The target was a DUF4160 domain-containing protein from Bifidobacterium.

Target sequence: MPEIFSFAGYSIYFTALDRDHGVHVHVAQGSRHDLARFVLNADGTVSLAHNKGGLSAKSIRRLQFFLTSNYGDVLAVWRMFFGDDYHFER

Starting minibinder sequence: MSERKKEVEEILKEIEEAVREYIRLQKEGKSEEADKRMLELSAKLYKIGALSSGIAKMLVELYILAEEEGEEEKVEKVLERLKKYAEQ

Computed backbone of the complex, before any changes:
Amino acid sequence: MPEIFSFAGYSIYFTALDRDHGVHVHVAQGSRHDLARFVLNADGTVSLAHNKGGLSAKSIRRLQFFLTSNYGDVLAVWRMFFGDDYHFER
Amino acid sequence: MSERKKEVEEILKEIEEAVREYIRLQKEGKSEEADKRMLELSAKLYKIGALSSGIAKMLVELYILAEEEGEEEKVEKVLERLKKYAEQ
């Protein structure tokens, strides 16, 4: 799946397997994939779902703020790939 | 002055105030509160349709610089760029 954003050396992406789930994104760095996962909430906020890749607290805060500030663009790309019948887990 | 231009100027003031408050709270050891307020601002701006791609980019820049100690001069430069962007 294509990268939707590049930020601070991280790639932000989603996959075809994400289609029927609530709007969310995965974080990768180089060949390391699914390092962290963020969920977009219906109220415009972004929550960390996991940090299995062990990203620093500083990196997680920066990613969260980046995603929150680009919330509309992330949602627009999700809709482009999966359609307008998306939903939010929260 | 148009209604949109006045609205943009108010948004710029909110951003500036939030960034300065972030720096103040951080110096007081209230980093969790500082982060919470910045996230609330970002979500608010999205909800009112004020968060264009250009504004979002500069807001992220401001957040990163405000988090870093001693970057006040760079913060002021980004705030100046934001004002010029809004004048378009």
């Amino acid at each position: 799946m294509p990268e939707i954003f590049s930020f601070a050396g991280y790639s932000i992406y989603f996959t075809a397997l994400d289609r029927d789930h609530g709007v969310h994104v995965h974080v990768a760095q180089g060949s390391r994939h699914d390092l962290a996962r963020f969920v977009l909430n219906a109220d415009g906020t972004v929550s960390l779902a996991h940090n299995k890749g062990g990203l620093s607290a500083k990196s997680i805060r920066r990613l969260q703020f980046f995603l929150t500030s680009n919330y509309g663009d992330v949602l627009a790309v999700w809709r482009m790939f999966f359609g307008d019948d998306y939903h939010f887990e929260r | 002055m148009s209604e949109r231009k006045k609205e943009v100027e108010e948004i710029l003031k909110e951003i500036e105030e939030a960034v300065r408050e972030y720096i103040r709270l951080q110096k007081e050891g209230k980093s969790e509160e500082a982060d919470k307020r910045m996230l609330e601002l970002s979500a608010k701006l999205y909800k009112i349709g004020a968060l264009s791609s250009g504004i979002a980019k500069m807001l992220v820049e401001l957040y990163i610089l405000a988090e870093e100690e001693g970057e006040e001069e760079k913060v002021e430069k980004v705030l100046e760029r934001l004002k010029k962007y809004a004048e378009q």

All structures and binding effects described here came from computation, not from experiment.

## Variant 1

Y46E replaced a tyrosine in the binder's second helix that lay against target Tyr71 and Gly72. Predicted binding was improved, and the variant became the incumbent. Glu46 still touched Tyr71 and hydrogen-bonded to the backbone of both residues, while binder Ser53 lost its hydrogen bond to target Asp73. A carboxylate suits exposed backbone amides, which may have helped in this setting.

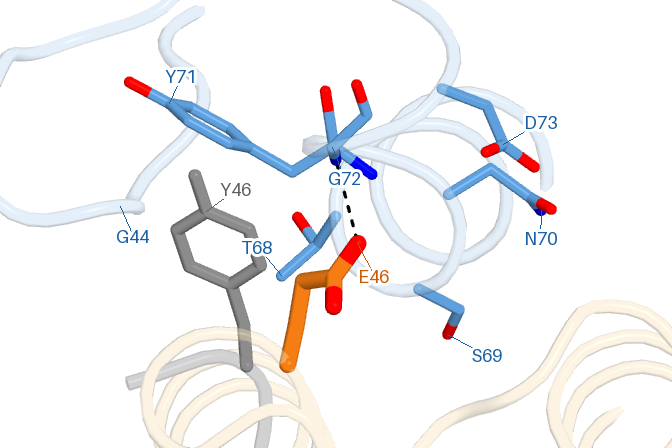
Y46E beside target Tyr71 and Gly72, with the old side chain gray, the new one orange and target residues blue. These views use one predicted model apiece and draw its polar contacts as dashes; the description keeps to bonds found in a majority of the models.

## Variant 2

S42A and A43V altered neighbours in the second helix. Ser42 had touched target Phe65 and hydrogen-bonded to Ser69, while Ala43 only grazed target Gly44 and Thr68. The pair was predicted to be helpful and was carried forward. Ala42 gave up the hydrogen bonding but sat against Phe65 and Thr68, Val43 reached target Gly44 and Thr45, and binder Lys47 gained a hydrogen bond to the backbone of target Asp43. Closer nonpolar packing plausibly outweighed the polar loss, though neither mutation could be credited alone.

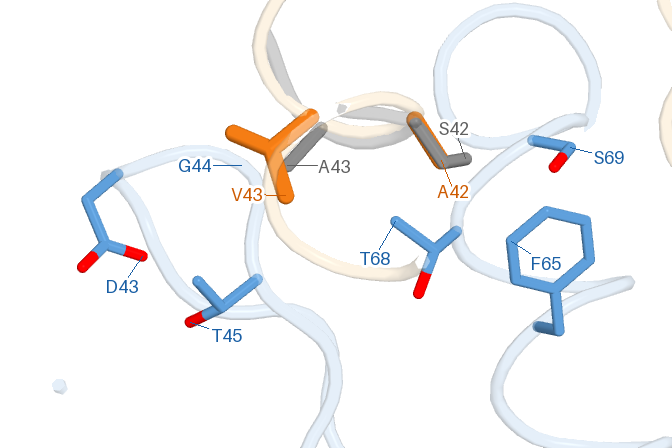
S42A and A43V with target Gly44, Thr45, Phe65, Thr68 and Ser69.

## Variant 3

L39H changed a leucine resting on target Gln64 and Phe65, and E46L removed the glutamate that touched target Tyr71 and bonded to the Gly72 backbone. Predicted binding was essentially unchanged, so the incumbent stayed. His39 met Phe65 and Thr68, and Leu46 kept the Tyr71 contact. Binder Asp35 lost its salt bridge to target Arg61, but binder Ser53 regained its bond to target Asp73, so gains and losses may have cancelled.

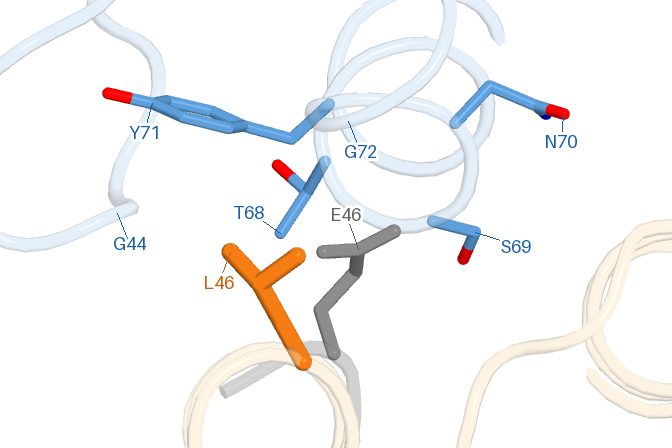
E46L near target Tyr71 and Gly72.

## Variant 4

A42G removed the methyl group that met target Phe65 and Thr68. This variant was a poorer predicted binder and was dropped. Gly42 hardly reached Thr68 and no longer packed against Phe65. The methyl probably filled useful space, and glycine also tends to weaken a helix.

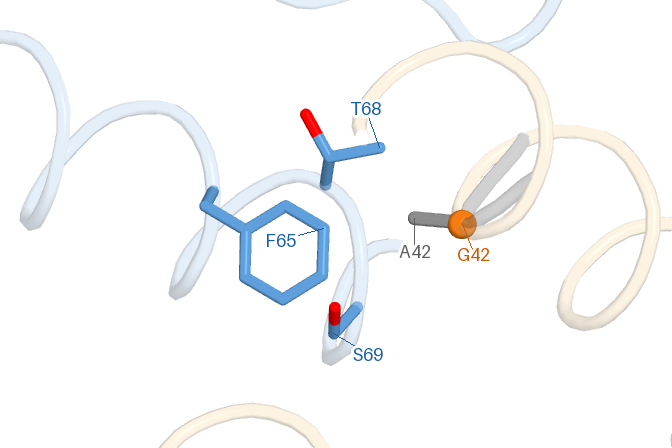
A42G facing target Phe65, Thr68 and Ser69.

## Variant 5

M38A and V43A shortened the binder's methionine on target Phe65 and its valine on target Gly44 and Thr45. Together they were predicted to destabilize the complex greatly. Ala38 still touched Phe65, but Ala43 only brushed the surface. Binder Lys47 lost its bond to the target's Asp43 backbone, and binder Tyr63 left target Arg62. Reduced nonpolar bulk likely loosened the fit, with each mutation's share unknown.

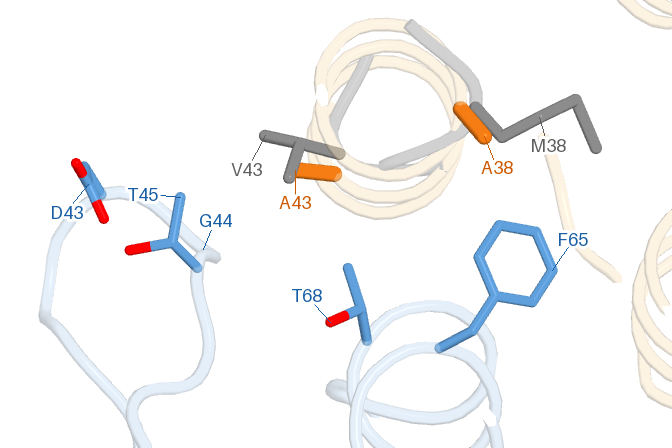
M38A and V43A with target Asp43, Gly44, Thr45 and Phe65.

## Variant 6

L39F replaced the leucine on target Gln64 and Phe65, and E87R reversed a charge in the binder's fourth helix that had no lasting target contact. The result was a better predicted binder and became the incumbent. Phe39 kept the same partners, Arg87 also made no stable contact, and binder Ala56 settled against target Ser69. An aromatic ring may have covered Phe65 better, although an indirect effect of Arg87 could not be excluded.

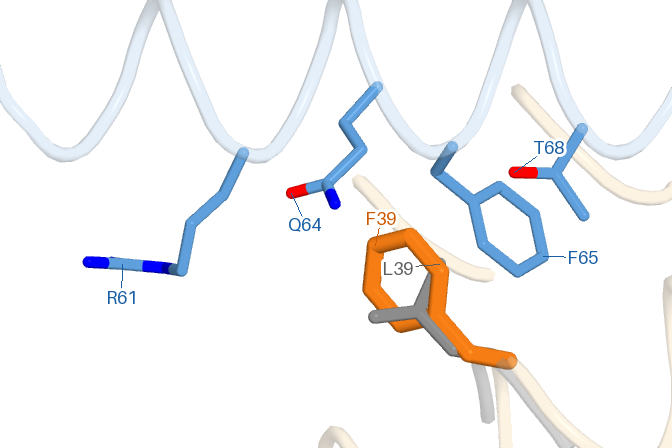
L39F against target Gln64 and Phe65.

## Variant 7

D35W replaced the aspartate paired with target Arg61, and A42L enlarged the alanine on target Phe65. Predicted binding was sharply reduced. Trp35 lay on Arg61 and Phe65 without the salt bridge, and Leu42 touched target Phe65, Thr68 and Ser69. Meanwhile binder Phe39 slipped off Phe65, and binder Val43 off target Gly44. The added bulk may have crowded out existing packing, though the lost charge pair could also have mattered.

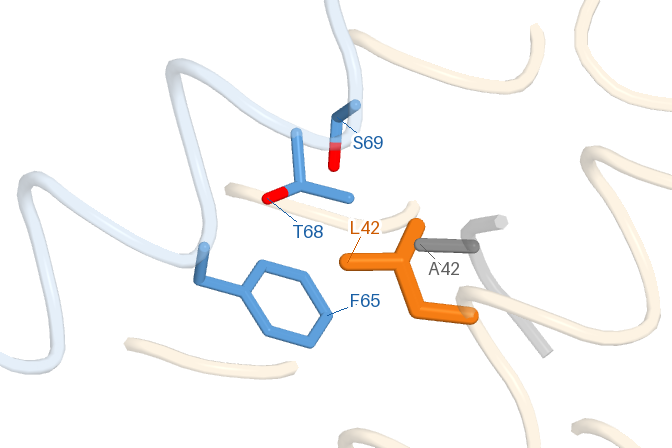
A42L among target Phe65, Thr68 and Ser69.

## Variant 8

L59A and Y63Q changed the binder's third helix, where Leu59 touched target Phe65 and Tyr63 lay against both Phe65 and Arg62. The combination was predicted to be very harmful. The variant could not be placed reliably on the target, so its contacts were unknown. Stripping large side chains from around Phe65 presumably undermined the hydrophobic centre of the interface.

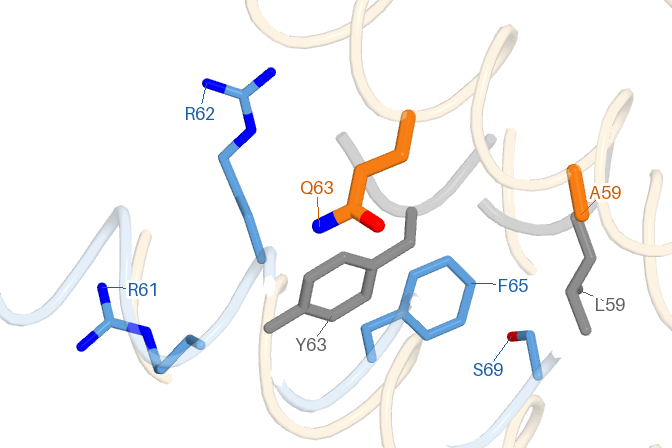
L59A and Y63Q near target Arg62 and Phe65.

## Variant 9

E46L was paired with E67D. Glu46 had touched target Ser69 and Tyr71 and bonded to the Gly72 backbone, while Glu67 had rested on target Lys58 and formed salt bridges with Arg61 and Arg62. The mutations were predicted to be harmless but no advance, and were not kept. Leu46 held on to Tyr71, and binder Ser53 again bonded to target Asp73. Asp67 lost Lys58 but preserved the salt bridges, suggesting that charge mattered more than length there.

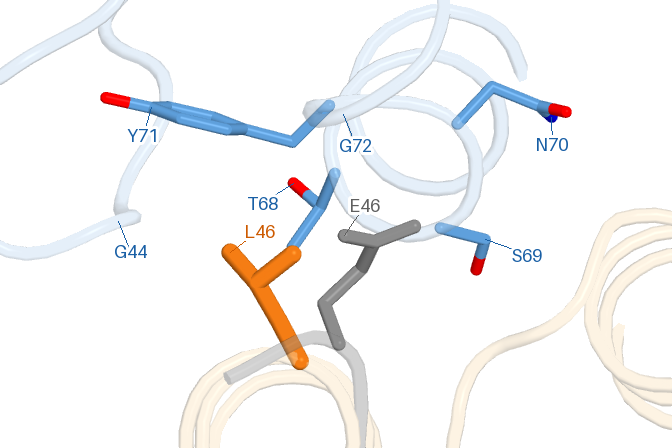
E46L alongside target Ser69, Tyr71 and Gly72.

## Variant 10

E46Y restored the starting tyrosine in place of the glutamate on target Ser69, Tyr71 and Gly72. Predicted binding stayed about level, and the incumbent remained. Tyr46 packed against Tyr71 and Gly72, and the bond from binder Ser53 to target Asp73 returned. Glutamate's earlier advantage thus did not recur after the neighbouring mutations, a difference the contacts did not explain.

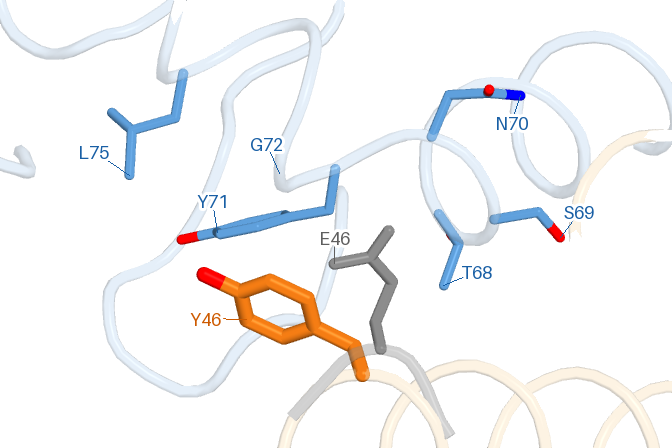
E46Y next to target Tyr71 and Gly72.

## Variant 11

M38E put a charge in place of the methionine on target Phe65, and E68Q neutralized a binder loop residue paired with target Lys58 and Arg62. This was a much poorer predicted binder, and it sat differently on the target. Glu38 formed a salt bridge with Arg62, while Gln68 made no lasting contact. Binder Asp35 switched from target Arg61 to Lys58, and binder Phe39 left target Gln64 and Phe65. The rearranged charges may have drawn the binder away from its hydrophobic seat.

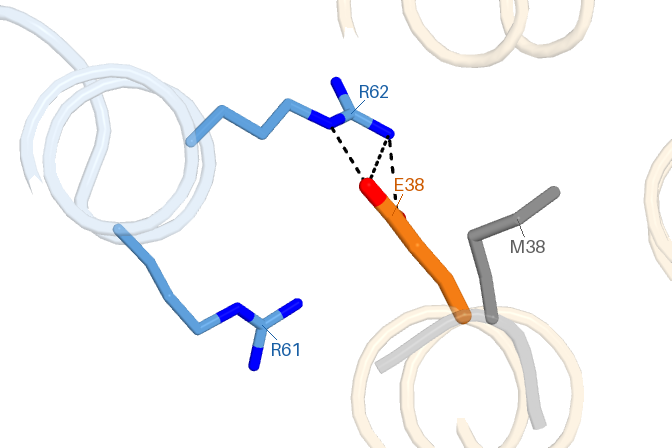
M38E with target Arg61 and Arg62, the old binder overlaid on the new pose.

## Variant 12

M38I exchanged the methionine on target Phe65 for a branched nonpolar residue. The mutation was predicted to be harmless, without a gain, and was not adopted. Ile38 also packed against Phe65, so a sizeable hydrophobic group seemed to matter more than its exact shape.

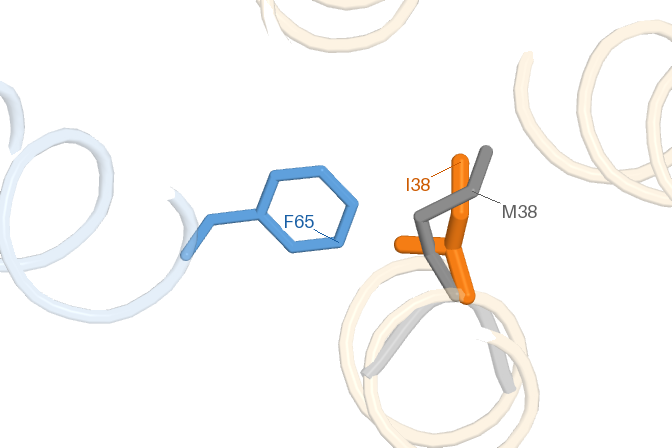
M38I against target Phe65.

## Variant 13

E46P placed proline in the second helix, where glutamate had met target Ser69, Tyr71 and Gly72. It was predicted to destabilize the complex. Pro46 made only glancing contact with target Thr68 and Ser69. Unlike glutamate, leucine and tyrosine, it failed to reach Tyr71, and it may also have strained the helix.

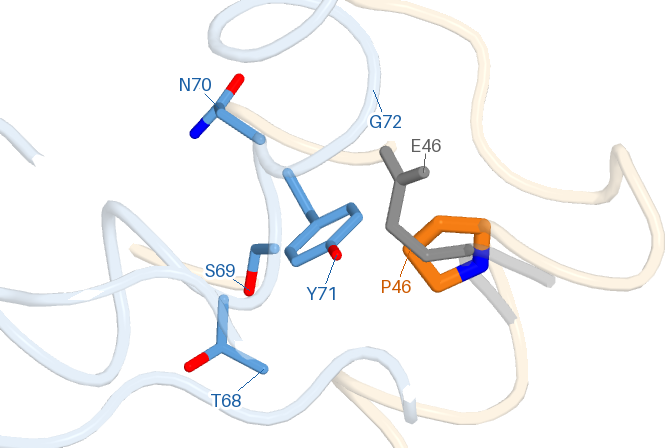
E46P near target Thr68, Ser69 and Tyr71.

## Variant 14

E46F replaced that same glutamate beside target Tyr71, while L59K changed the leucine on target Phe65. Predicted binding was greatly reduced, and no trustworthy binding arrangement emerged. Since position 46 had accepted tyrosine, a lysine charge against Phe65 was the likelier cause, though it was not tested alone.

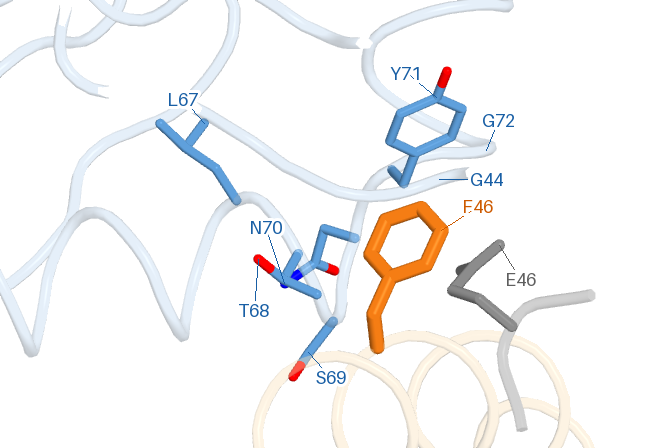
E46F near target Ser69, Tyr71 and Gly72, the variant overlaid on the earlier design's pose.

## Variant 15

I64M changed a third-helix isoleucine that touched target Phe7 and Arg62. Predicted binding was about the same, and the incumbent stood. Met64 kept both partners and added a hydrogen bond from its backbone to Arg62. Either nonpolar side chain apparently covered this patch adequately.

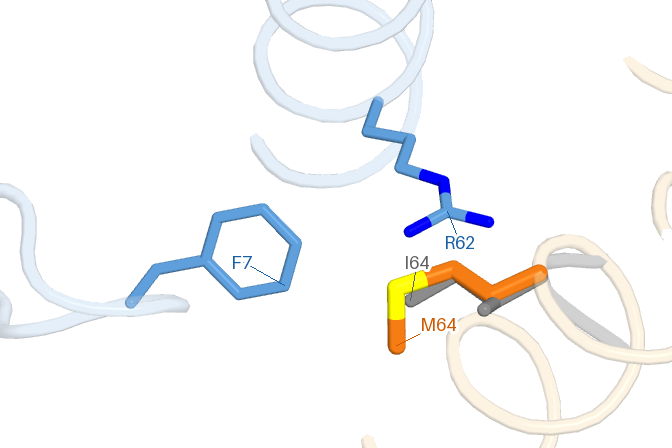
I64M with target Phe7 and Arg62.

## Variant 16

A56Y enlarged the alanine on target Ser69, and Y63Q replaced the tyrosine on target Arg62 and Phe65. The pair was predicted to be severely harmful, and the variant's position on the target was left uncertain. Tyr56 may have been too large for its space, while Gln63 removed an aromatic ring beside Phe65. Both variants carrying Y63Q fared badly, but neither isolated it.

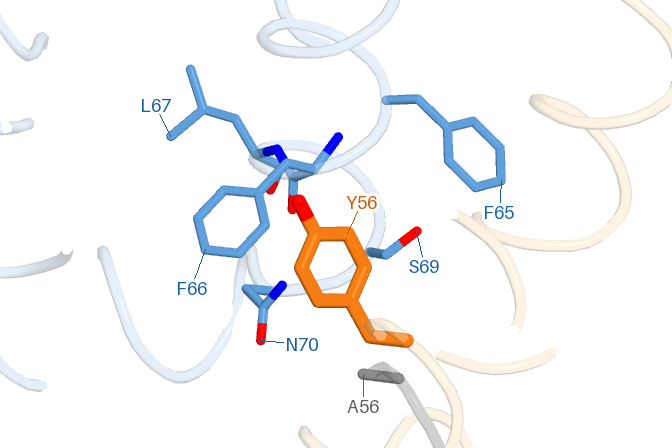
A56Y near target Phe65, Phe66 and Ser69, the variant overlaid on the earlier design's pose.

## Final design

The best design was variant 6, carrying L39F, S42A, A43V, Y46E and E87R. It was a far better predicted binder than the start, with a confidently modelled interface.

Final sequence: MSERKKEVEEILKEIEEAVREYIRLQKEGKSEEADKRMFELAVKLEKIGALSSGIAKMLVELYILAEEEGEEEKVEKVLERLKKYARQ

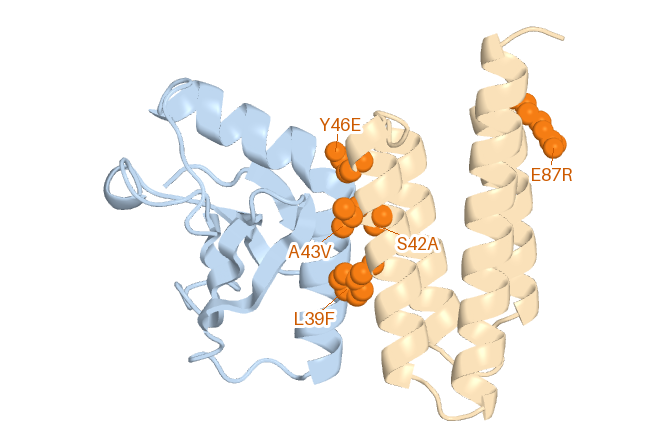
The final complex, with the target pale blue, the binder pale orange and side chains differing from the start as orange spheres.

## What the predictions favored

The predictions favored a nonpolar surround for target Phe65, supplied by binder Met38, Phe39, Ala42, Leu59, Val60 and Tyr63. Isoleucine served equally at 38, and the best design had alanine at 42 and 56 and valine at 43, against target Gly44 and Thr45. Isoleucine or methionine at 64 covered target Phe7. Position 46 was permissive, accepting glutamate, leucine or tyrosine, all of which reached target Tyr71.

Acidic binder residues at 35, 67 and 68 complemented target Lys58, Arg61 and Arg62, with aspartate tolerated at 67. The clearest mutations to avoid were glycine at 42 and proline at 46. Paired mutations also argued, less specifically, against shrinking 38, 43, 59 or 63, placing charge at 38 or 59, adding bulk at 42 or 56, and removing the acids at 35 or 68.